Researcher: Let's start with the surface of the target that the binder covers. The target is the regulatory protein RecX from the Chlorobium/Pelodictyon group, possibly one domain of it, and the binder is a nanobody. These are the starting sequences, each numbered sequentially along its chain.

Target, RecX: MSASRHDGRKGRTSFQSTPEQALAHAFKLLGLRSHSRRELGEKLQRKGFEETHTARALERLMKLGLLDDRAFGLEFLQSRSRQKPAGRLKLQMELQKHGLERDLVDELLRDYDAKGPCLRAAEKKLRTLGSAPGPKEREKLIRFLSGRGFMWEEIREALNELLTENGEGYA
Starting nanobody: QVQLVESGGGLVQPGGSLRLSCAASRSILDFYLVGWYRQAPGKERESVASHLQTGRTKYADSVKGRFTISRDNAKNTVYLQMNSLKPEDTAVYYCTTVDADTGDDSWGQGTQVTVSS

Folding the sequences together gives this model.
């Protein structure tokens, strides 16, 4: 016997997966931010949508130009640049966590120049360490910048810009 | 269904500007997406700019920084401001909607944009 429910409305006593509801939920998620194909598919499946309804929604969104992993990655990096500065390694991990493939992530980050972001992160951290940084503050700064995913060359350049070698304890 | 009427196309020199309009016969708040797509001779139709129901906008990489999508909800109209136009922007531009109740697409008739000296 097929369903005999007469509530006339979806979702009153149980979740129903339909192609229309999968698409509606996908648009809701995309309305909040861009998604990669993998991330959006996983969210739809976790919400309980059937695999065929999810696949149809994803295919349609790709044709509409709303799902494009390269475009997602570019948008992520642009938005990310307005947050706490991060080095290449951290951005790589964040992009992969969002479901982007390694080769695409490497391509997207090929021309990423972390020197400016590193200097800005160093300047901000230095203000919290006091007005006259010594060797201990230099070490804290290095550890902080390394934890943000910056490479040694970028860290070294930031230290050279912000700290003097003639400072008491820098030399 | 919804009727979509595009306007504002034409011939313009490189570096020039055009503003496309798309008047909808219903509230544009009834759509998950209102957007602009284009098809150049010998090419596939591609997304140019989209305005999602939540207010988010999305752009093709080739037009970012040059094109701006906007909407006037009171007039049921979507706009595409196109600046710094290039010959490669030459295409037929289509207004498109995705209905929030049915999920059906609707497309306007298209308006020609030609960028040439």

What does the nanobody sit on?

Modeller: On a largely greasy patch of helices and loops. The target's Phe27, Leu30, Leu64 and Leu66 supply the hydrophobic part, with Gly31, Arg33 and Ser34 alongside. Charged residues lie around it: Glu20, Arg60 and Glu75. The binder reaches this patch with its three variable loops, CDR1 to CDR3, plus framework residue Tyr37, which packs on Leu64 and hydrogen-bonds to its backbone. Both the complexes and the verdicts on binding are computed, not measured.

Researcher: Take Leu33 in CDR1, which packs on the target's Phe27 and Leu66. Imagine a version of this binder that differs from the working design only by Leu33Ala. How would its predicted affinity compare?

Modeller: Lower predicted affinity than the working design, which stays as it is. The model finds no placement of Ala33 it can trust, so its new contacts can't be read. The likely reason is size: alanine offers much less hydrophobic surface than leucine.

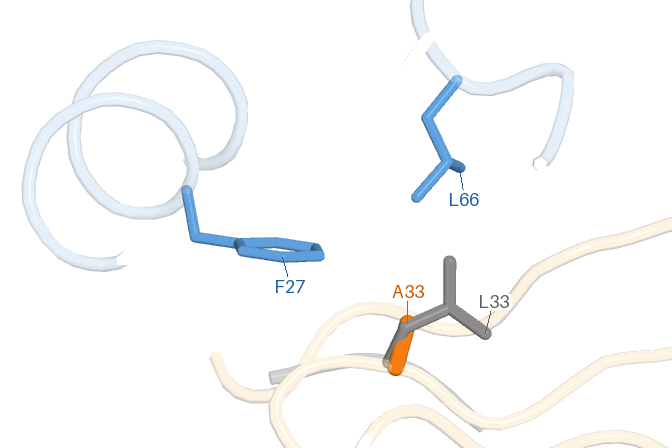
Leu33Ala beside the target's Phe27 and Leu66, with the old side chain in gray, the new one in orange and the target's residues in blue. The close-ups each come from a single predicted structure, whose polar contacts are dashed; the discussion ignores those that don't recur across predictions.

Researcher: Now Arg56 in CDR2. Its side chain hydrogen-bonds to the backbone of the target's Leu30 and to Ser34, forms a salt bridge with Glu75, and packs on Gly31, Leu32 and Arg33. Is the Arg56Tyr variant predicted to be better, worse, or the same as the working design?

Modeller: Much worse, by prediction, so Arg56 stays. Again no reliable pose emerges for the new side chain. Tyrosine has no positive charge to pair with Glu75, which probably accounts for part of the loss.

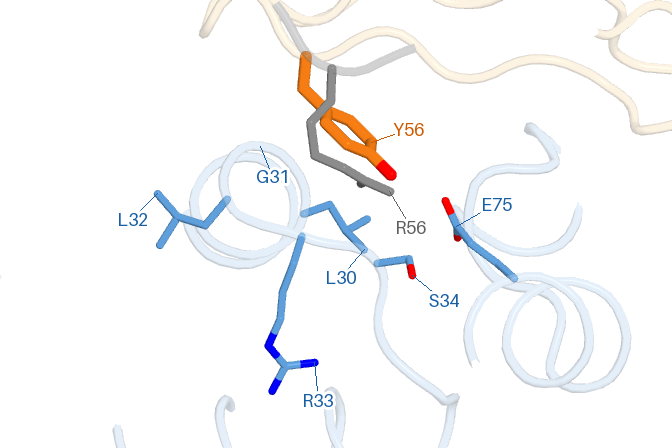
Arg56Tyr in the starting design, with the target's Leu30, Gly31, Leu32, Arg33, Ser34 and Glu75.

Researcher: Back to Leu33, on Phe27 and Leu66. Estimate whether Leu33Phe improves, impairs, or maintains binding.

Modeller: It likely improves binding, so Phe33 enters the working design. Phe33 keeps Phe27 and Leu66 and adds the target's Leu64. There is a cost nearby: the binder's Leu52 no longer packs on Phe27 or Leu66, and its Val98 loses Leu64. A larger aromatic side chain on a greasy patch plausibly outweighs those losses.

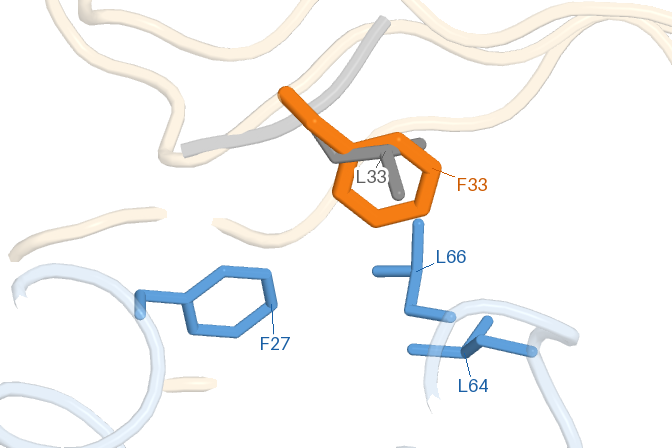
Leu33Phe with the target's Phe27, Leu64 and Leu66.

Researcher: With Phe33 in place, CDR2's Leu52 packs on the target's Leu30. For my report I need a short answer: what is the expected effect of Leu52Phe on binding?

Modeller: It is expected to enhance binding, and Phe52 joins Phe33 in the working design. Phe52 still packs on Leu30 and now reaches Gly31 too, while the binder's Lys58 stops packing on Leu66. As at position 33, the likely benefit is a bigger hydrophobic side chain.

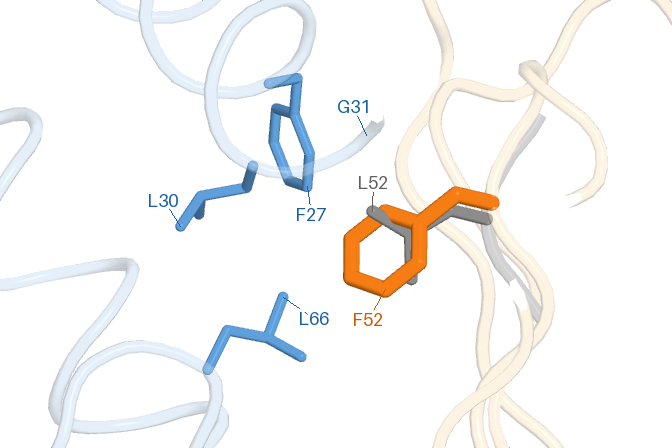
Leu52Phe with the target's Phe27, Leu30, Gly31 and Leu66.

Researcher: Asp105, in CDR3, forms a salt bridge with the target's Arg60. True or false: compared with the working design, Asp105Glu is predicted to change binding very little.

Modeller: True, as far as the prediction goes, and Asp105 is kept. Glu105 makes the same salt bridge with Arg60. Both side chains carry a negative charge, which seems to be what matters here.

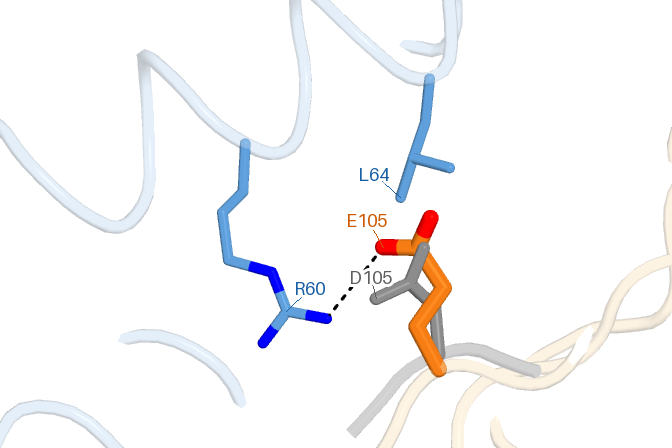
Asp105Glu with the target's Arg60 and Leu64.

Researcher: Next to it in CDR3 is Gly103, which has no side chain to offer; its backbone hydrogen-bonds to the target's Arg60. Tag the Gly103Met variant with one of: better, worse, tie.

Modeller: A predicted tie, so glycine remains. Met103 keeps the backbone hydrogen bond and adds packing on the target's Glu20 and Leu23. Those extra contacts bring no predicted gain, and the contact pattern doesn't explain why.

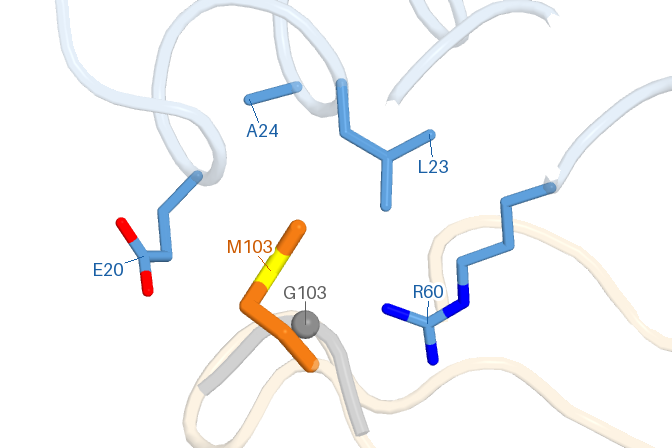
Gly103Met with the target's Glu20, Leu23, Ala24 and Arg60.

Researcher: In CDR1, Tyr32 packs on the target's Ala24 and Phe27. Imagine a version that differs from the working design only by Tyr32Ala. How would its predicted affinity compare?

Modeller: Comparable, roughly unchanged in the prediction, and Tyr32 stays. Ala32 still packs on Phe27 but gives up Ala24. The tyrosine's extra bulk apparently contributes little at this spot.

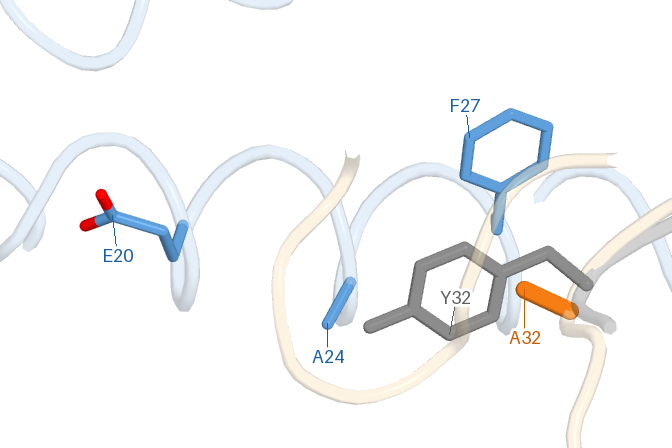
Tyr32Ala with the target's Glu20, Ala24 and Phe27.

Researcher: I'd like to revisit Arg56, now that Phe33 and Phe52 are present. It retains its hydrogen bonds to Ser34 and the backbone of Leu30, its salt bridge with Glu75, and its packing on Gly31 and Arg33. Is the Arg56Tyr variant predicted to be better, worse, or the same?

Modeller: Worse, according to the prediction, so arginine holds its place. This time the new contacts are readable. Tyr56 packs on Gly31 and Arg33 and hydrogen-bonds to Ser34, both to its side chain and to its backbone. What disappears is the bond to Leu30's backbone and the salt bridge with Glu75, the latter because tyrosine is uncharged. That missing charge pairing is a reasonable explanation.

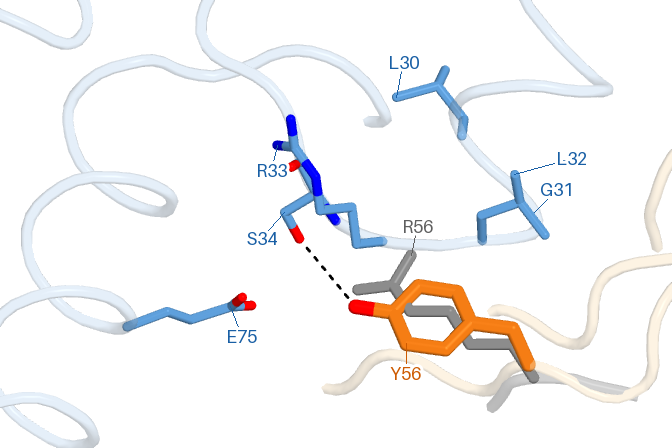
Arg56Tyr in the design carrying Phe33 and Phe52, with the target's Leu30, Gly31, Leu32, Arg33, Ser34 and Glu75.

Researcher: Then a mutation that keeps the positive charge, against the same set of Arg56 contacts. Estimate whether Arg56Lys improves, impairs, or maintains binding.

Modeller: It likely impairs binding; the working design is unchanged. Lys56 packs on Gly31, Leu32 and Arg33, but the hydrogen bonds to Leu30 and Ser34 and the salt bridge with Glu75 are all absent. Positive charge alone seems insufficient: arginine's larger polar group can hold several partners at once.

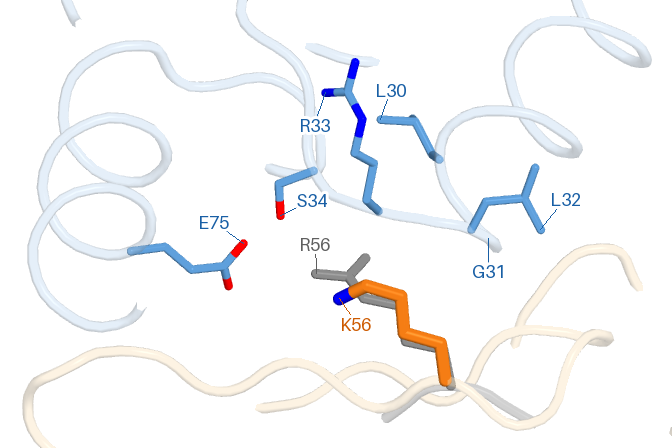
Arg56Lys with the target's Leu30, Gly31, Leu32, Arg33, Ser34 and Glu75.

Researcher: Gly103 again, with its backbone bonded to Arg60. A short answer for the report, please: what is the expected effect of Gly103Glu on binding?

Modeller: It is expected to diminish binding severely, so glycine stays. The whole predicted pose shifts, Glu103 finds no lasting partner on the target, and the binder's Arg56 loses its salt bridge with Glu75. One plausible cause is repulsion, since the target's own Glu20 lies close to this position.

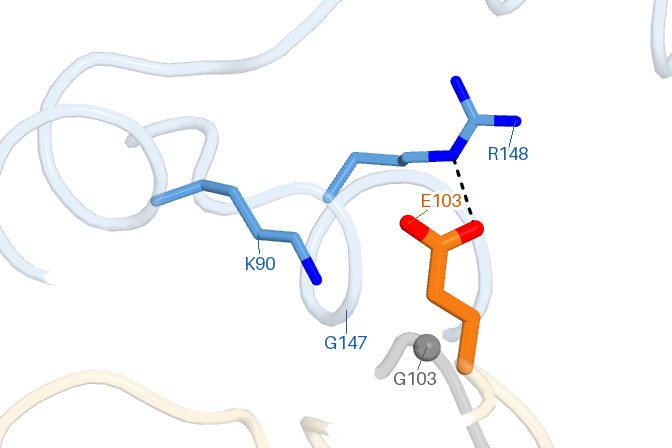
Gly103Glu with the old binder laid onto the new pose, showing the target's Lys90, Gly147 and Arg148.

Researcher: Thr54, in CDR2, packs on the target's Gly31 and hydrogen-bonds to its backbone. True or false: Thr54Ser is predicted to change binding very little.

Modeller: True, by prediction, and threonine is retained. Ser54 keeps both the packing and the hydrogen bond. The two residues share a hydroxyl group, and the methyl that serine lacks appears not to matter.

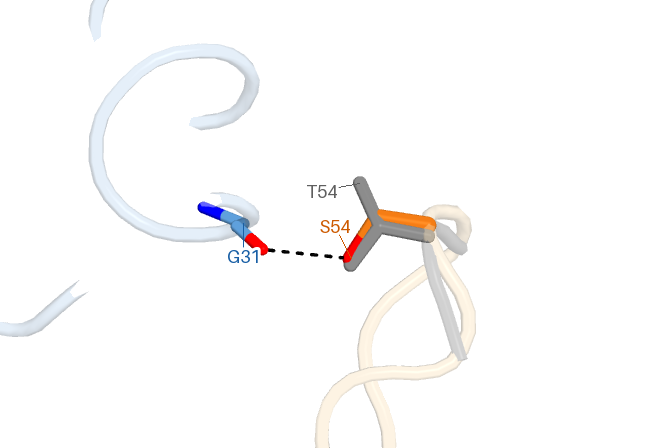
Thr54Ser with the target's Gly31.

Researcher: Phe52 now packs on Leu30 and Gly31. Tag the Phe52Asn variant: better, worse, or tie?

Modeller: Worse, and by a wide margin in the prediction, so Phe52 stays. The model can't place Asn52 with any certainty. Asparagine is small and polar, a poor substitute for an aromatic ring against a greasy surface.

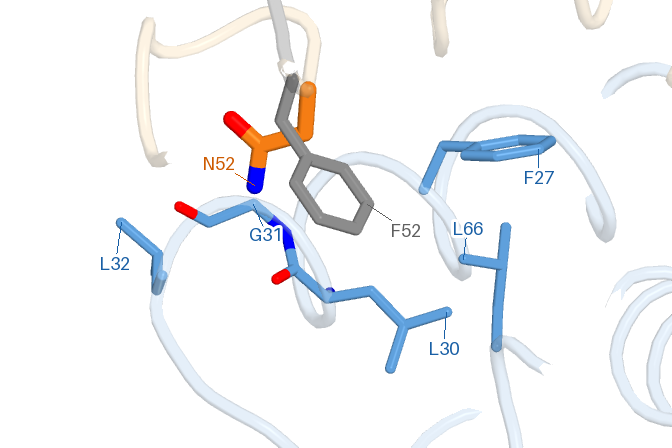
Phe52Asn laid onto the earlier design's pose, with the target's Phe27, Leu30, Gly31, Leu32 and Leu66.

Researcher: Perhaps a longer side chain would do better on Leu30 and Gly31. Imagine a version that differs from the working design only by Phe52Arg. How would its predicted affinity compare?

Modeller: Far lower predicted affinity, and the mutation is not carried forward. Here too the pose is unreliable. Length doesn't rescue the position; a charged group probably suits this hydrophobic contact badly.

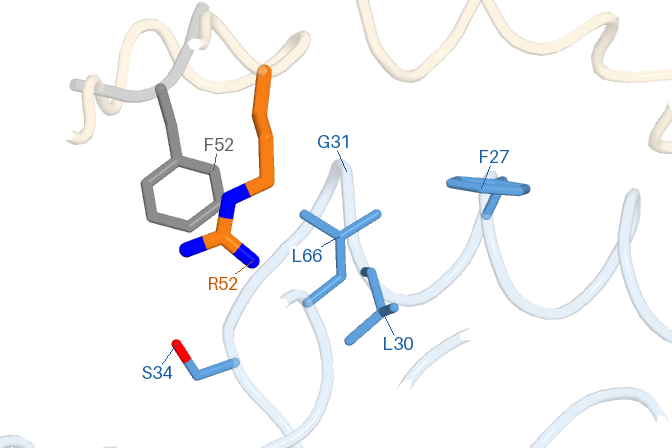
Phe52Arg with the target's Phe27, Leu30, Gly31, Ser34 and Leu66.

Researcher: Phe33 packs on Phe27, Leu64 and Leu66. Is the Phe33Asn variant predicted to be better, worse, or the same as the working design?

Modeller: Much worse, the prediction says, so Phe33 remains. No dependable pose is found for Asn33. The likely problem is a polar side chain facing three hydrophobic ones.

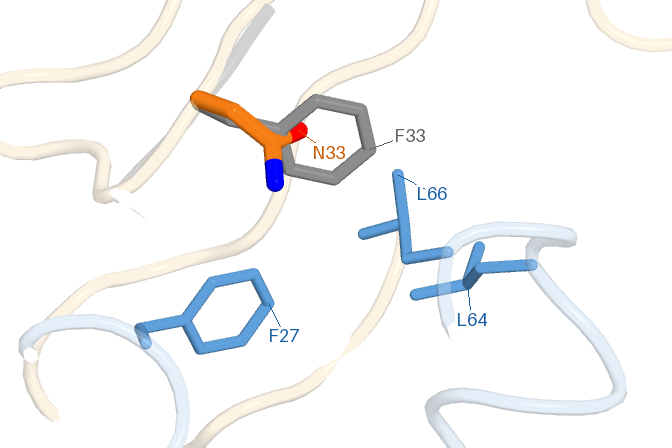
Phe33Asn laid onto the earlier design's pose, with the target's Phe27, Leu64 and Leu66.

Researcher: Position 103 once more, where glycine offers only its backbone bond to Arg60. Estimate whether Gly103Gln improves, impairs, or maintains binding.

Modeller: It likely improves binding, and Gln103 joins the working design. The backbone bond to Arg60 survives. The new side chain packs on the target's Glu20 and Leu23 and hydrogen-bonds to Glu20's backbone. Glutamine is close to glutamate in size but uncharged, so it can plausibly add a polar contact without repelling Glu20.

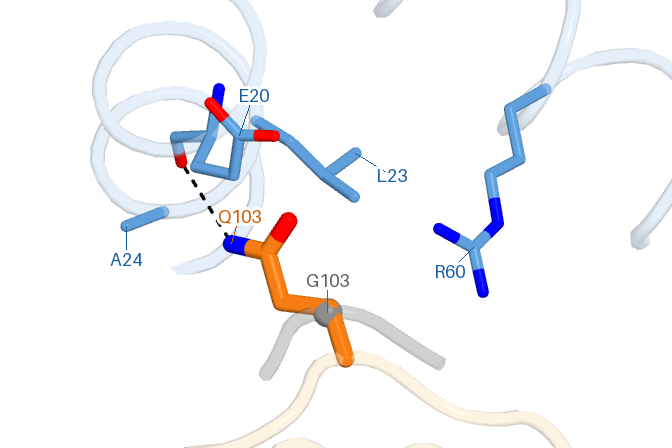
Gly103Gln with the target's Glu20, Leu23, Ala24 and Arg60.

Researcher: Its neighbour Asp104 only grazes the target's Arg60. In short, what is the expected effect of Asp104Ala on binding?

Modeller: It is expected to have no real effect, so Asp104 is kept. Ala104 has the same marginal contact with Arg60. A side chain that does so little can probably be trimmed at little cost.

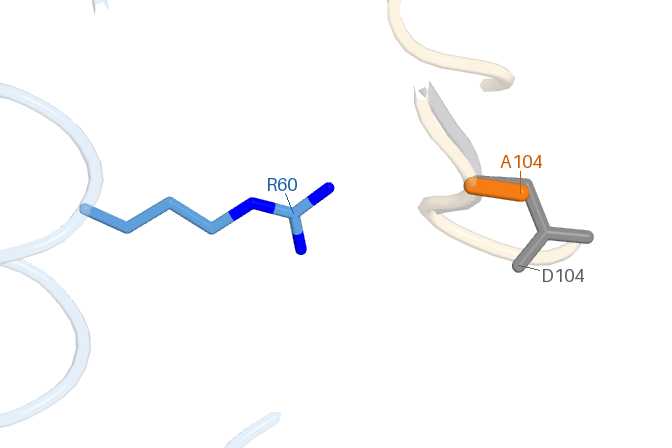
Asp104Ala with the target's Arg60.

Researcher: Does position 52 behave the same now that Gln103 is present? Phe52 still packs on Leu30 and Gly31. True or false: Phe52Asn is predicted to change binding very little.

Modeller: False; binding is predicted to deteriorate sharply, and Phe52 stays. Asn52 is left with only slight contact with Leu30 and Gly31. That fits the same inference as before: too little hydrophobic surface.

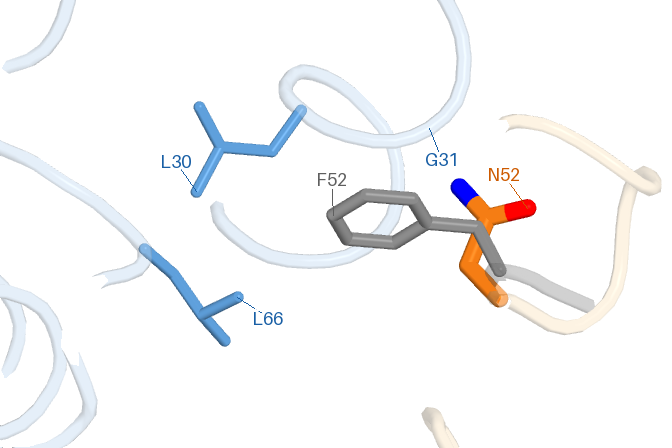
Phe52Asn in the design carrying Gln103, with the target's Leu30, Gly31 and Leu66.

Researcher: And Asp104, still just grazing Arg60, with its charge reversed? Tag the Asp104Lys variant: better, worse, or tie.

Modeller: A predicted tie, leaving Asp104 in place. Lys104 also makes only marginal contact with Arg60. The side chain is probably too loosely engaged for its charge to count.

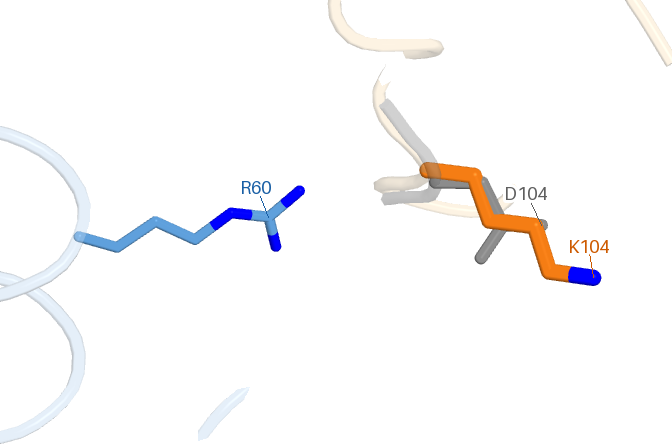
Asp104Lys with the target's Arg60.

Researcher: Which design is the overall best, then?

Modeller: The one carrying Leu33Phe, Leu52Phe and Gly103Gln. It is predicted to bind far better than the start, though confidence in its interface is only moderate.

Final nanobody: QVQLVESGGGLVQPGGSLRLSCAASRSILDFYFVGWYRQAPGKERESVASHFQTGRTKYADSVKGRFTISRDNAKNTVYLQMNSLKPEDTAVYYCTTVDADTQDDSWGQGTQVTVSS

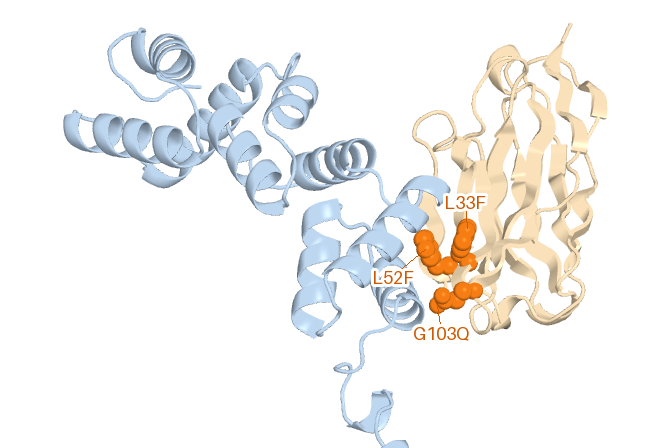
The whole final complex, with the target in pale blue, the binder in pale orange and the side chains that differ from the start as orange spheres.

Researcher: So what does this target want from a binder?

Modeller: The predictions favor large aromatic side chains at positions 33 and 52, set against the greasy patch around Phe27, Leu30, Leu64 and Leu66. Asparagine fails badly at both positions, arginine fails badly at 52, and alanine is too small at 33.

Position 56 favors arginine; neither tyrosine nor lysine replaces it. Its hydrogen bonds to Ser34 and Leu30's backbone persist in the final model, but the salt bridge with Glu75 doesn't appear there, so that pairing's share is uncertain.

Position 103 favors a neutral polar side chain, glutamine, that can reach Glu20. Methionine merely matches glycine, and a negative charge is best avoided. Position 105 wants an acid facing Arg60, and aspartate and glutamate serve equally; no uncharged residue is tried, so the salt bridge's worth remains untested.

Elsewhere there is freedom. Serine matches threonine at 54, alanine matches tyrosine at 32, and 104 accepts aspartate, alanine or lysine. Tyr37 and Val98 also touch the patch, but no mutation tests them.